# Reshaping a nanobody against a DUF6894 family protein

The target is a DUF6894 family protein from Phenylobacterium sp., or possibly a single domain of it. The site combines strands and a loop with a neighboring helical stretch, mixing hydrophobic and charged side chains.

Target sequence: MARYYFHAENGRRVVDEQGSDYENDAAARHAALRLLCEMLPMMEQHLWRGRPARVLVTNAAQEEVFVLTVEATASDI

Starting nanobody (VHH): QVQLQESGGGSVQAGGSLKLSCAASGRTISDVVLGWFRQAPGQDREFVATITREGHILYADSVKGRFTISRDNAKNTGYLQMNSLKPEDTAVYYCAALIIDGGDISPDNNYWGQGTQVTVSS

Backbone model:
Amino acid sequence: MARYYFHAENGRRVVDEQGSDYENDAAARHAALRLLCEMLPMMEQHLWRGRPARVLVTNAAQEEVFVLTVEATASDI
Amino acid sequence: QVQLQESGGGSVQAGGSLKLSCAASGRTISDVVLGWFRQAPGQDREFVATITREGHILYADSVKGRFTISRDNAKNTGYLQMNSLKPEDTAVYYCAALIIDGGDISPDNNYWGQGTQVTVSS
Repeated sequence: MARYYFHAENGRRVVDEQGSDYENDAAARHAALRLLCEMLPMMEQHLWRGRPARVLVTNAAQEEVFVLTVEATASDI
Repeated sequence: QVQLQESGGGSVQAGGSLKLSCAASGRTISDVVLGWFRQAPGQDREFVATITREGHILYADSVKGRFTISRDNAKNTGYLQMNSLKPEDTAVYYCAALIIDGGDISPDNNYWGQGTQVTVSS
């Protein structure tokens, strides 16, 4: 088990101070995807303003493990 | 369908505390993404805190260490404990519930309370 912290960004930084325990990085990646899906509707307005929605995952040492990013791009902008 | 009713707003001096409540009906509160947002006059609605269905808790950087989001499943109620309040925390606070069924992320699945005023005097 390792402790992971799931932070979000969409124009503003949103921080996870509590963290959650997962068996390994692969389990944390699945959790990050679910978190992004749950938060993405609340980030929609900022997406259309060109602000990517991101979930940044750090370990207990506050080191970046991975990032998920969603960006909205219009073909005629 | 979910109905949300906020309470607990009011006026307080800087450094004070308030606890907001969000009573939910129509859906079990553990089945939704629960969030708190705020809006000051002339500004966009700002994210404050969220608790996900898996229990992940996230805060806006501006409120971390001062605010605590929670829920009580037995009372079907969400909470926002606000400590060390500052004048810049003055806003209408909204609780929100997002219901995600089958990957539908439409804004029509976002449910909002009526809002409760929080005023922090210097």

Nothing here is measured in a lab: both structures and outcomes come from computational predictions of the interface. Each trial makes substitutions in the nanobody and is compared with the parent sequence, the best design so far. Residues are numbered sequentially along each chain, not by an antibody scheme.

## Trial 1: Threonine in place of Glu54, arginine in place of His56

Computed binding goes down, so the parent sequence stays. In its CDR2 loop, Glu54 forms a salt bridge with the target's Arg34, while His56 rests against target Phe6 and Tyr22 and hydrogen-bonds to the latter. The variant cannot be placed reliably. Losing the salt bridge is a plausible cause, although neither substitution is isolated.

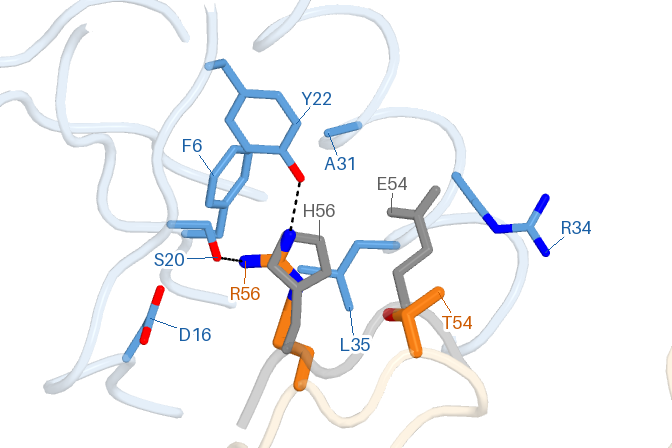
Arginine in place of His56 and threonine in place of Glu54, with old side chains gray, new ones orange, and target residues including Phe6, Tyr22 and Arg34 blue. These views use one predicted model apiece and draw its polar contacts as dashes; the text counts only contacts that most of the models share.

## Trial 2: Isoleucine in place of Val33, threonine in place of His56

This pair lowers computed binding and is dropped. Val33, in CDR1, lies against the target's Glu38 and Met42. Isoleucine might crowd that spot, or threonine might be too short to reach target Tyr22, but there is no dependable structure to check.

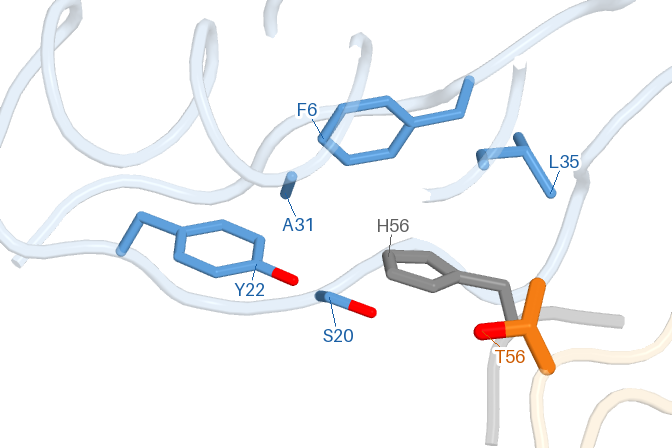
Threonine in place of His56, with the target's Phe6, Tyr22 and Leu35.

## Trial 3: Leucine in place of Tyr59, valine in place of Ile100

Computed binding holds about level, and the parent sequence is retained. Leu59 keeps tyrosine's hydrogen bond to the target's Val15, which joins the two backbones and needs no particular side chain. In CDR3, the shorter Val100 loses steady contact with target Glu38 at little apparent cost.

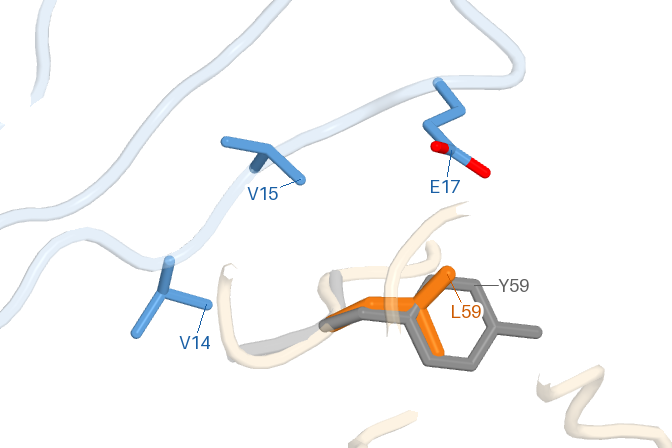
Leucine in place of Tyr59, beside the target's Val14, Val15 and Glu17.

## Trial 4: Aspartate in place of Gly102

There is essentially no change in computed binding, and the substitution is not kept. Neither residue makes lasting contact with the target, which probably explains why the added charge matters so little.

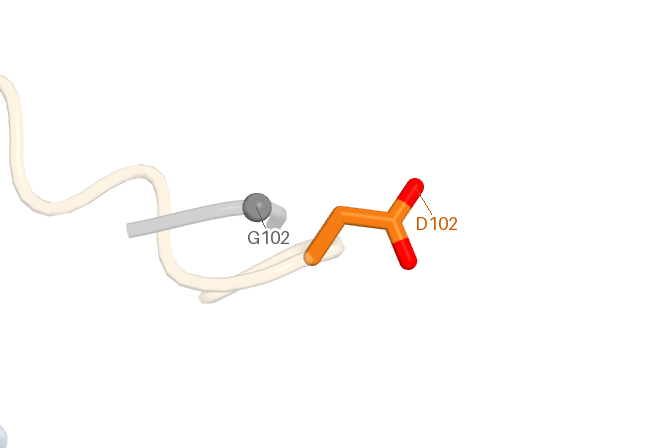
Aspartate in place of Gly102, with no target residue close enough to draw.

## Trial 5: Tyrosine in place of both Arg53 and Leu98

The tyrosines send computed binding down and are discarded. In the parent sequence, Arg53 forms a salt bridge with the target's Glu38, and Leu98 leans on target Glu38 and Pro41. The variant's position is uncertain. Neutral tyrosine cannot replace the charge pair, though either substitution could be responsible.

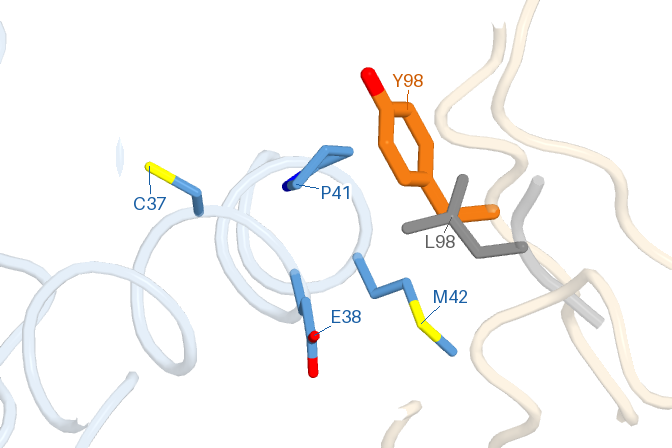
Tyrosine in place of Leu98, near the target's Glu38, Pro41 and Met42.

## Trial 6: Glutamate in place of Val33, phenylalanine in place of Tyr59, valine in place of Ile105

Computed binding falls, leaving the parent sequence unchanged. No convincing complex emerges, but Glu33 would put a negative charge beside the target's Glu38, inviting repulsion. Shortening Ile105 could also weaken its contact with target Pro41.

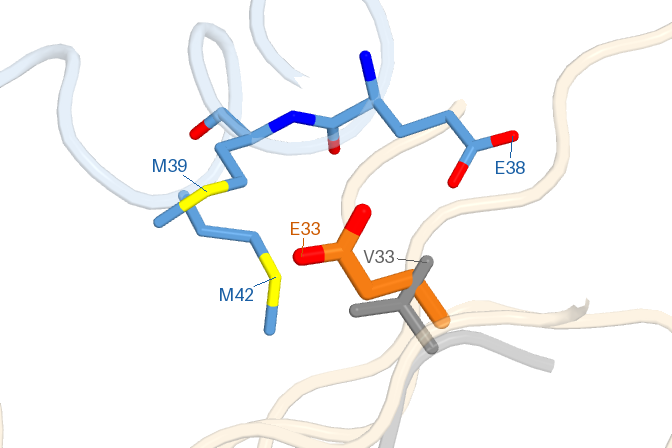
Glutamate in place of Val33, with the target's Glu38, Met39 and Met42.

## Trial 7: Tryptophan in place of Tyr59, tyrosine in place of Leu98, alanine in place of Ile100

Together these bring computed binding down, and none is kept. They alter both the residue paired with the target's Val15 and the CDR3 side chains covering target Glu38 and Pro41. With the new arrangement unresolved, the contacts cannot single out a cause.

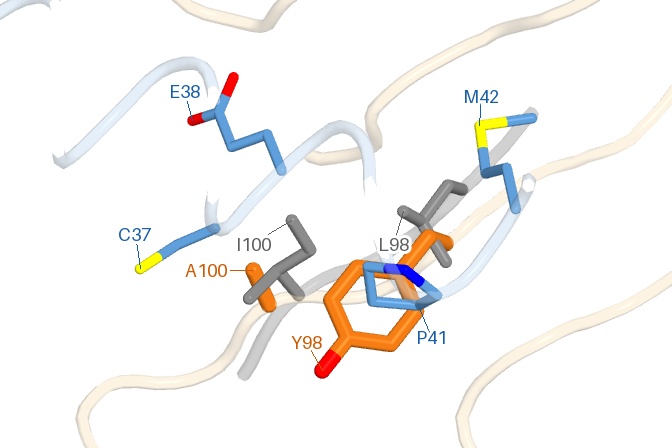
Tyrosine in place of Leu98 and alanine in place of Ile100, near the target's Glu38 and Pro41.

## Trial 8: Tryptophan in place of Tyr59

Computed binding goes down with this substitution alone, so Tyr59 stays. The variant has no reliable placement, and the original backbone bond to target Val15 does not explain the loss. Since leucine is tolerated, tryptophan's bulk may be the problem. It could also account for the drop in trial 7.

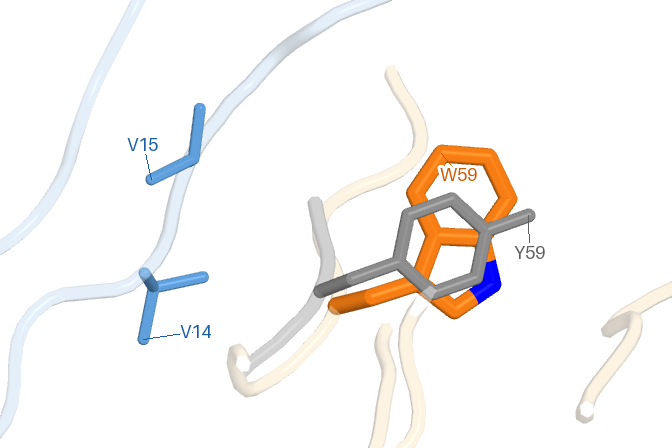
Tryptophan in place of Tyr59, beside the target's Val14 and Val15.

## Trial 9: Phenylalanine in place of Leu98

Computed binding goes up, and this becomes the parent sequence. Where leucine touches the target's Glu38 and Pro41, phenylalanine covers Pro41 and Met42. Proline rings and methionine side chains both pair well with aromatic faces, a likely reason for the gain.

The surroundings adjust too. The nanobody's Phe47 now meets target Met42, and its Arg53 adds packing and a backbone hydrogen bond with target Glu38. Meanwhile, nanobody Glu46 and Pro107 stop packing against target Arg12 and Glu44, respectively.

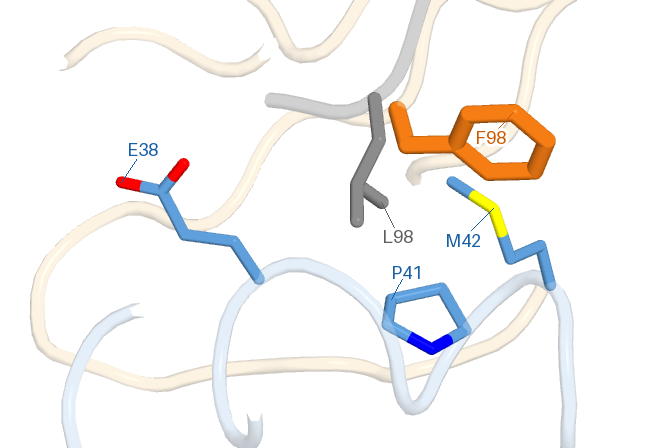
Phenylalanine in place of Leu98, with the target's Glu38, Pro41 and Met42.

## Trial 10: Glutamate in place of Arg53, tyrosine in place of His56, valine in place of Asn110

Computed binding drops sharply, and the set is rejected. No trustworthy structure results, but the charge reversal is a natural suspect: Glu53 would face the target's Glu38, turning attraction into repulsion. Tyr56 might also disturb the hydrogen bond to target Tyr22, whereas Asn110 only grazes target Pro41 and has little contact to lose.

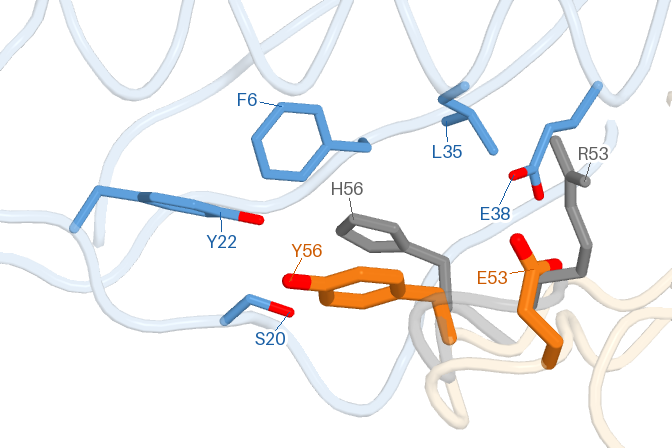
Tyrosine in place of His56 and glutamate in place of Arg53, overlaid on the earlier design's pose near the target's Phe6, Tyr22 and Glu38.

## Trial 11: Leucine in place of Ile99, valine in place of Ile100, tyrosine in place of Ile105

These substitutions raise computed binding, and all enter the parent sequence. Tyr105 preserves the contact with the target's Pro41 and adds a hydrogen bond to target Glu44, which isoleucine's side chain cannot make. Position 100 touches target Glu38 and Pro41 before and after, while position 99 has no stable contact either way. The new bond is the likeliest explanation, but tyrosine is not tested alone.

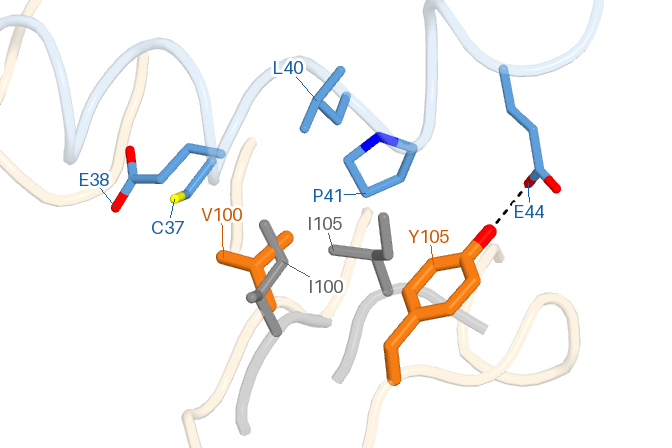
Valine in place of Ile100 and tyrosine in place of Ile105, with the target's Glu38, Pro41 and Glu44.

## Trial 12: Phenylalanine in place of Thr50, leucine in place of Ile57

Computed binding goes far down, and neither is kept. Thr50 touches the target's Met42, and phenylalanine reaches target Glu38 and Met39 as well. However, the nanobody's Leu58 loses its packing against target Val15, while position 57 stays peripheral. The large ring may wedge the surfaces apart, so extra contacts need not mean a better fit.

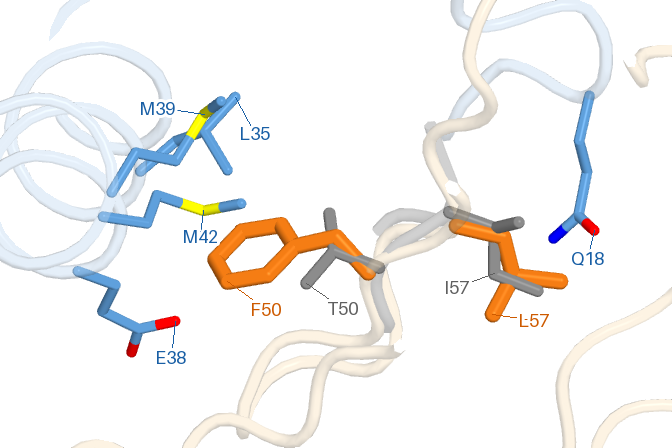
Phenylalanine in place of Thr50 and leucine in place of Ile57, with the target's Gln18, Glu38, Met39 and Met42.

## Trial 13: Alanine in place of Phe98

The result is a steep fall in computed binding, so Phe98 remains. Alanine removes the ring covering the target's Pro41 and Met42, and the nanobody no longer settles into a clear position. Alongside trial 9, this suggests that the patch needs a substantial hydrophobic partner.

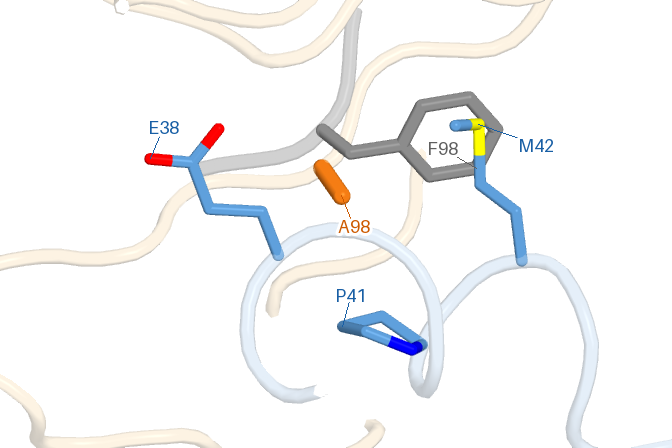
Alanine in place of Phe98, near the target's Glu38, Pro41 and Met42.

## Trial 14: Leucine in place of Gly55, isoleucine in place of Leu58, serine in place of Asn110

Computed binding plunges, and the parent sequence stands. Leu58 nestles among the target's His7, Val14, Val15, Leu35 and Met39, whereas Gly55 and Asn110 only skim the surface. Isoleucine branches closer to the backbone and may fit poorly, or replacing glycine may strain CDR2. The modelled complex is too uncertain to decide.

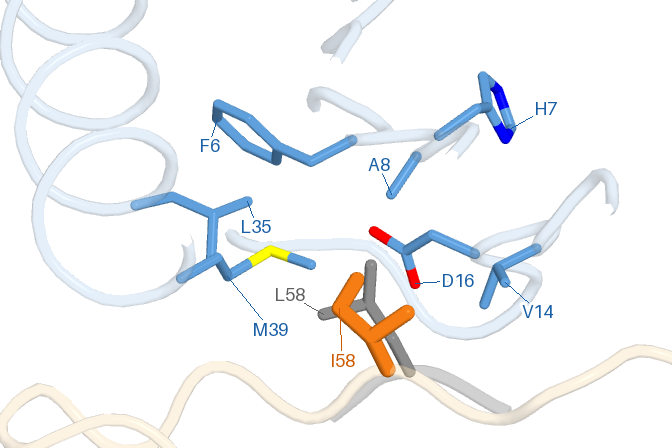
Isoleucine in place of Leu58, among the target's His7, Val14, Leu35 and Met39.

## Trial 15: Proline in place of Val33, tryptophan in place of Ile57, methionine in place of Phe98

This combination takes computed binding down a long way and is set aside. Its geometry is unresolved, but methionine lacks the flat ring that covers the target's Pro41 and Met42. Proline could also distort CDR1 near target Glu38, and tryptophan adds bulk at the interface's edge.

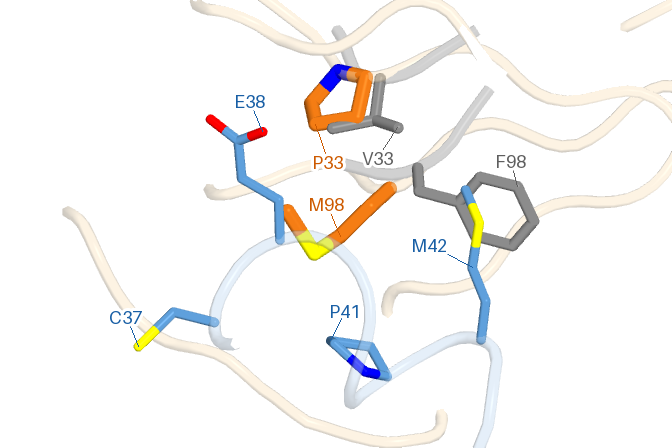
Methionine in place of Phe98 and proline in place of Val33, with the target's Glu38, Pro41 and Met42.

## Trial 16: Aspartate in place of Thr50, histidine in place of Thr52, isoleucine in place of Leu58

A large drop in computed binding rules this set out. Asp50 would bring a charge against the target's hydrophobic Met42, and His52 would add bulk where threonine lightly brushes target Leu35 and Glu38. Ile58 again accompanies a loss, but without a single-substitution variant or a credible structure, its role stays open.

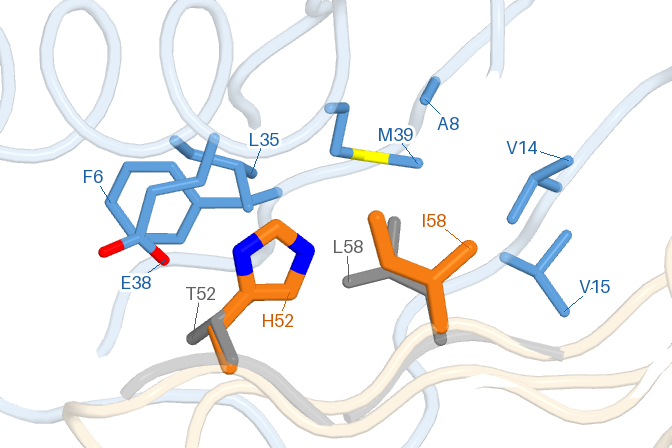
Isoleucine in place of Leu58 and histidine in place of Thr52, overlaid on the earlier design's pose near the target's Val14, Leu35 and Glu38.

## Trial 17: Arginine in place of His56, lysine in place of Ile57

Computed binding rises, and both substitutions are carried forward. Like histidine in the parent sequence, Arg56 lies against the target's Phe6 and Leu35 and hydrogen-bonds to its Tyr22. The longer, positive side chain adds a salt bridge to target Asp16 and a hydrogen bond to target Ser20. Lys57 hardly reaches the target, and nanobody Leu58 loses contact with target Met39.

The contacts point toward arginine, though lysine may contribute. Arg56 also appears in trial 1, which suggests that the drop there comes from losing Glu54 or from the different surrounding sequence.

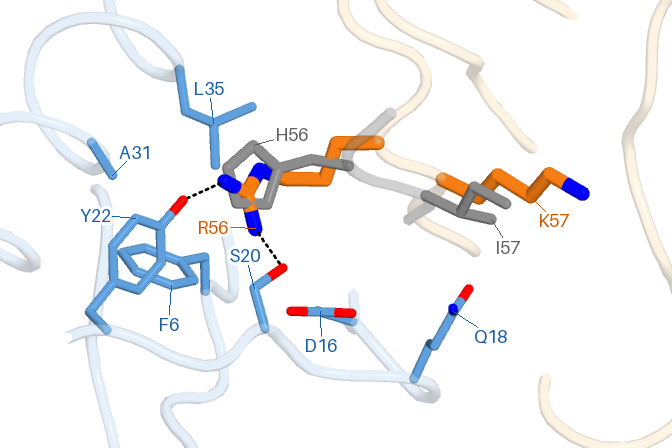
Arginine in place of His56 and lysine in place of Ile57, with the target's Phe6, Asp16, Ser20 and Tyr22.

## Trial 18: Aspartate in place of Gly103, glycine in place of Asn110

With this pair, computed binding goes up, and both are kept. Neither new residue touches the target consistently, so their own contacts do not explain the gain. The nanobody's Asn109 now rests against target Gln45, perhaps because a flexible glycine next door lets CDR3 settle differently.

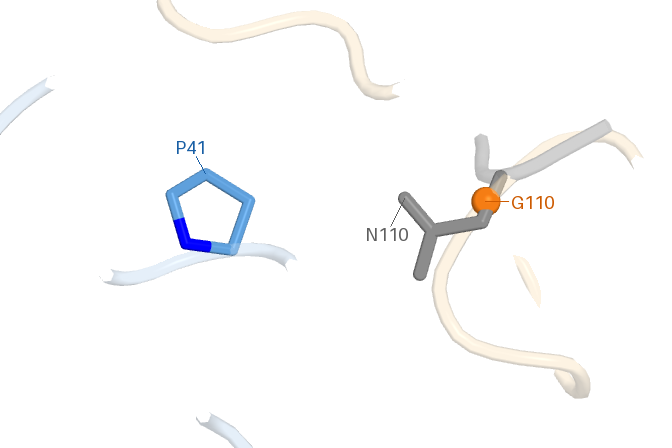
Glycine in place of Asn110, near the target's Pro41.

## The resulting design

The best design comes from trial 18 and also carries the substitutions of trials 9, 11 and 17. Its computed binding is far above the starting nanobody's, although confidence in the predicted interface is only moderate.

Final nanobody: QVQLQESGGGSVQAGGSLKLSCAASGRTISDVVLGWFRQAPGQDREFVATITREGRKLYADSVKGRFTISRDNAKNTGYLQMNSLKPEDTAVYYCAAFLVDGDDYSPDNGYWGQGTQVTVSS

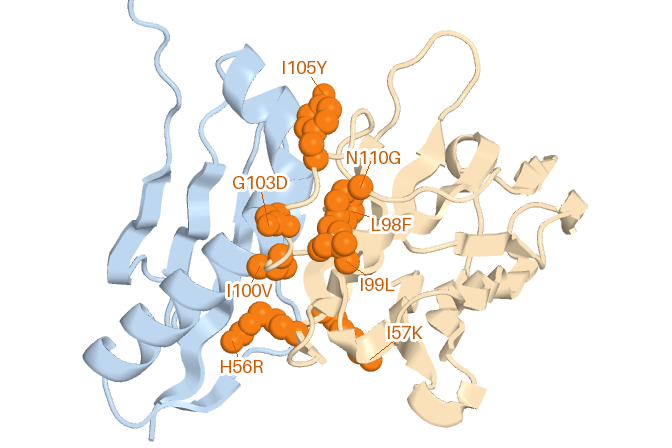
The final complex, with the target pale blue, the nanobody pale orange, and side chains that differ from the start as orange spheres.

## What this target wants from a binder

Along the helical stretch, the predictions favor phenylalanine at nanobody position 98, covering the target's Pro41 and Met42. This preference has the cleanest support, since single substitutions rank it above leucine and far above alanine. Nearby, the favored design keeps Phe47, uses compact side chains at 33, 50, 52 and 100, and carries Tyr105, although that residue's bond to target Glu44 is not among the final contacts.

In CDR2, the predictions favor complementary charges: Arg53, Glu54 and Arg56 meet the target's Glu38, Arg34 and Asp16, respectively. Nanobody Leu58 fills a largely hydrophobic spot between strand and helix, while the backbones of Tyr59 and Asp61 pair with target Val15 and Arg13.

The predictions argue directly against alanine at nanobody position 98 and tryptophan at 59. More tentatively, because these substitutions come in groups, they disfavor acidic residues at 33 or 53, loss of the acid at 54, bulk or charge at 50, and isoleucine at 58.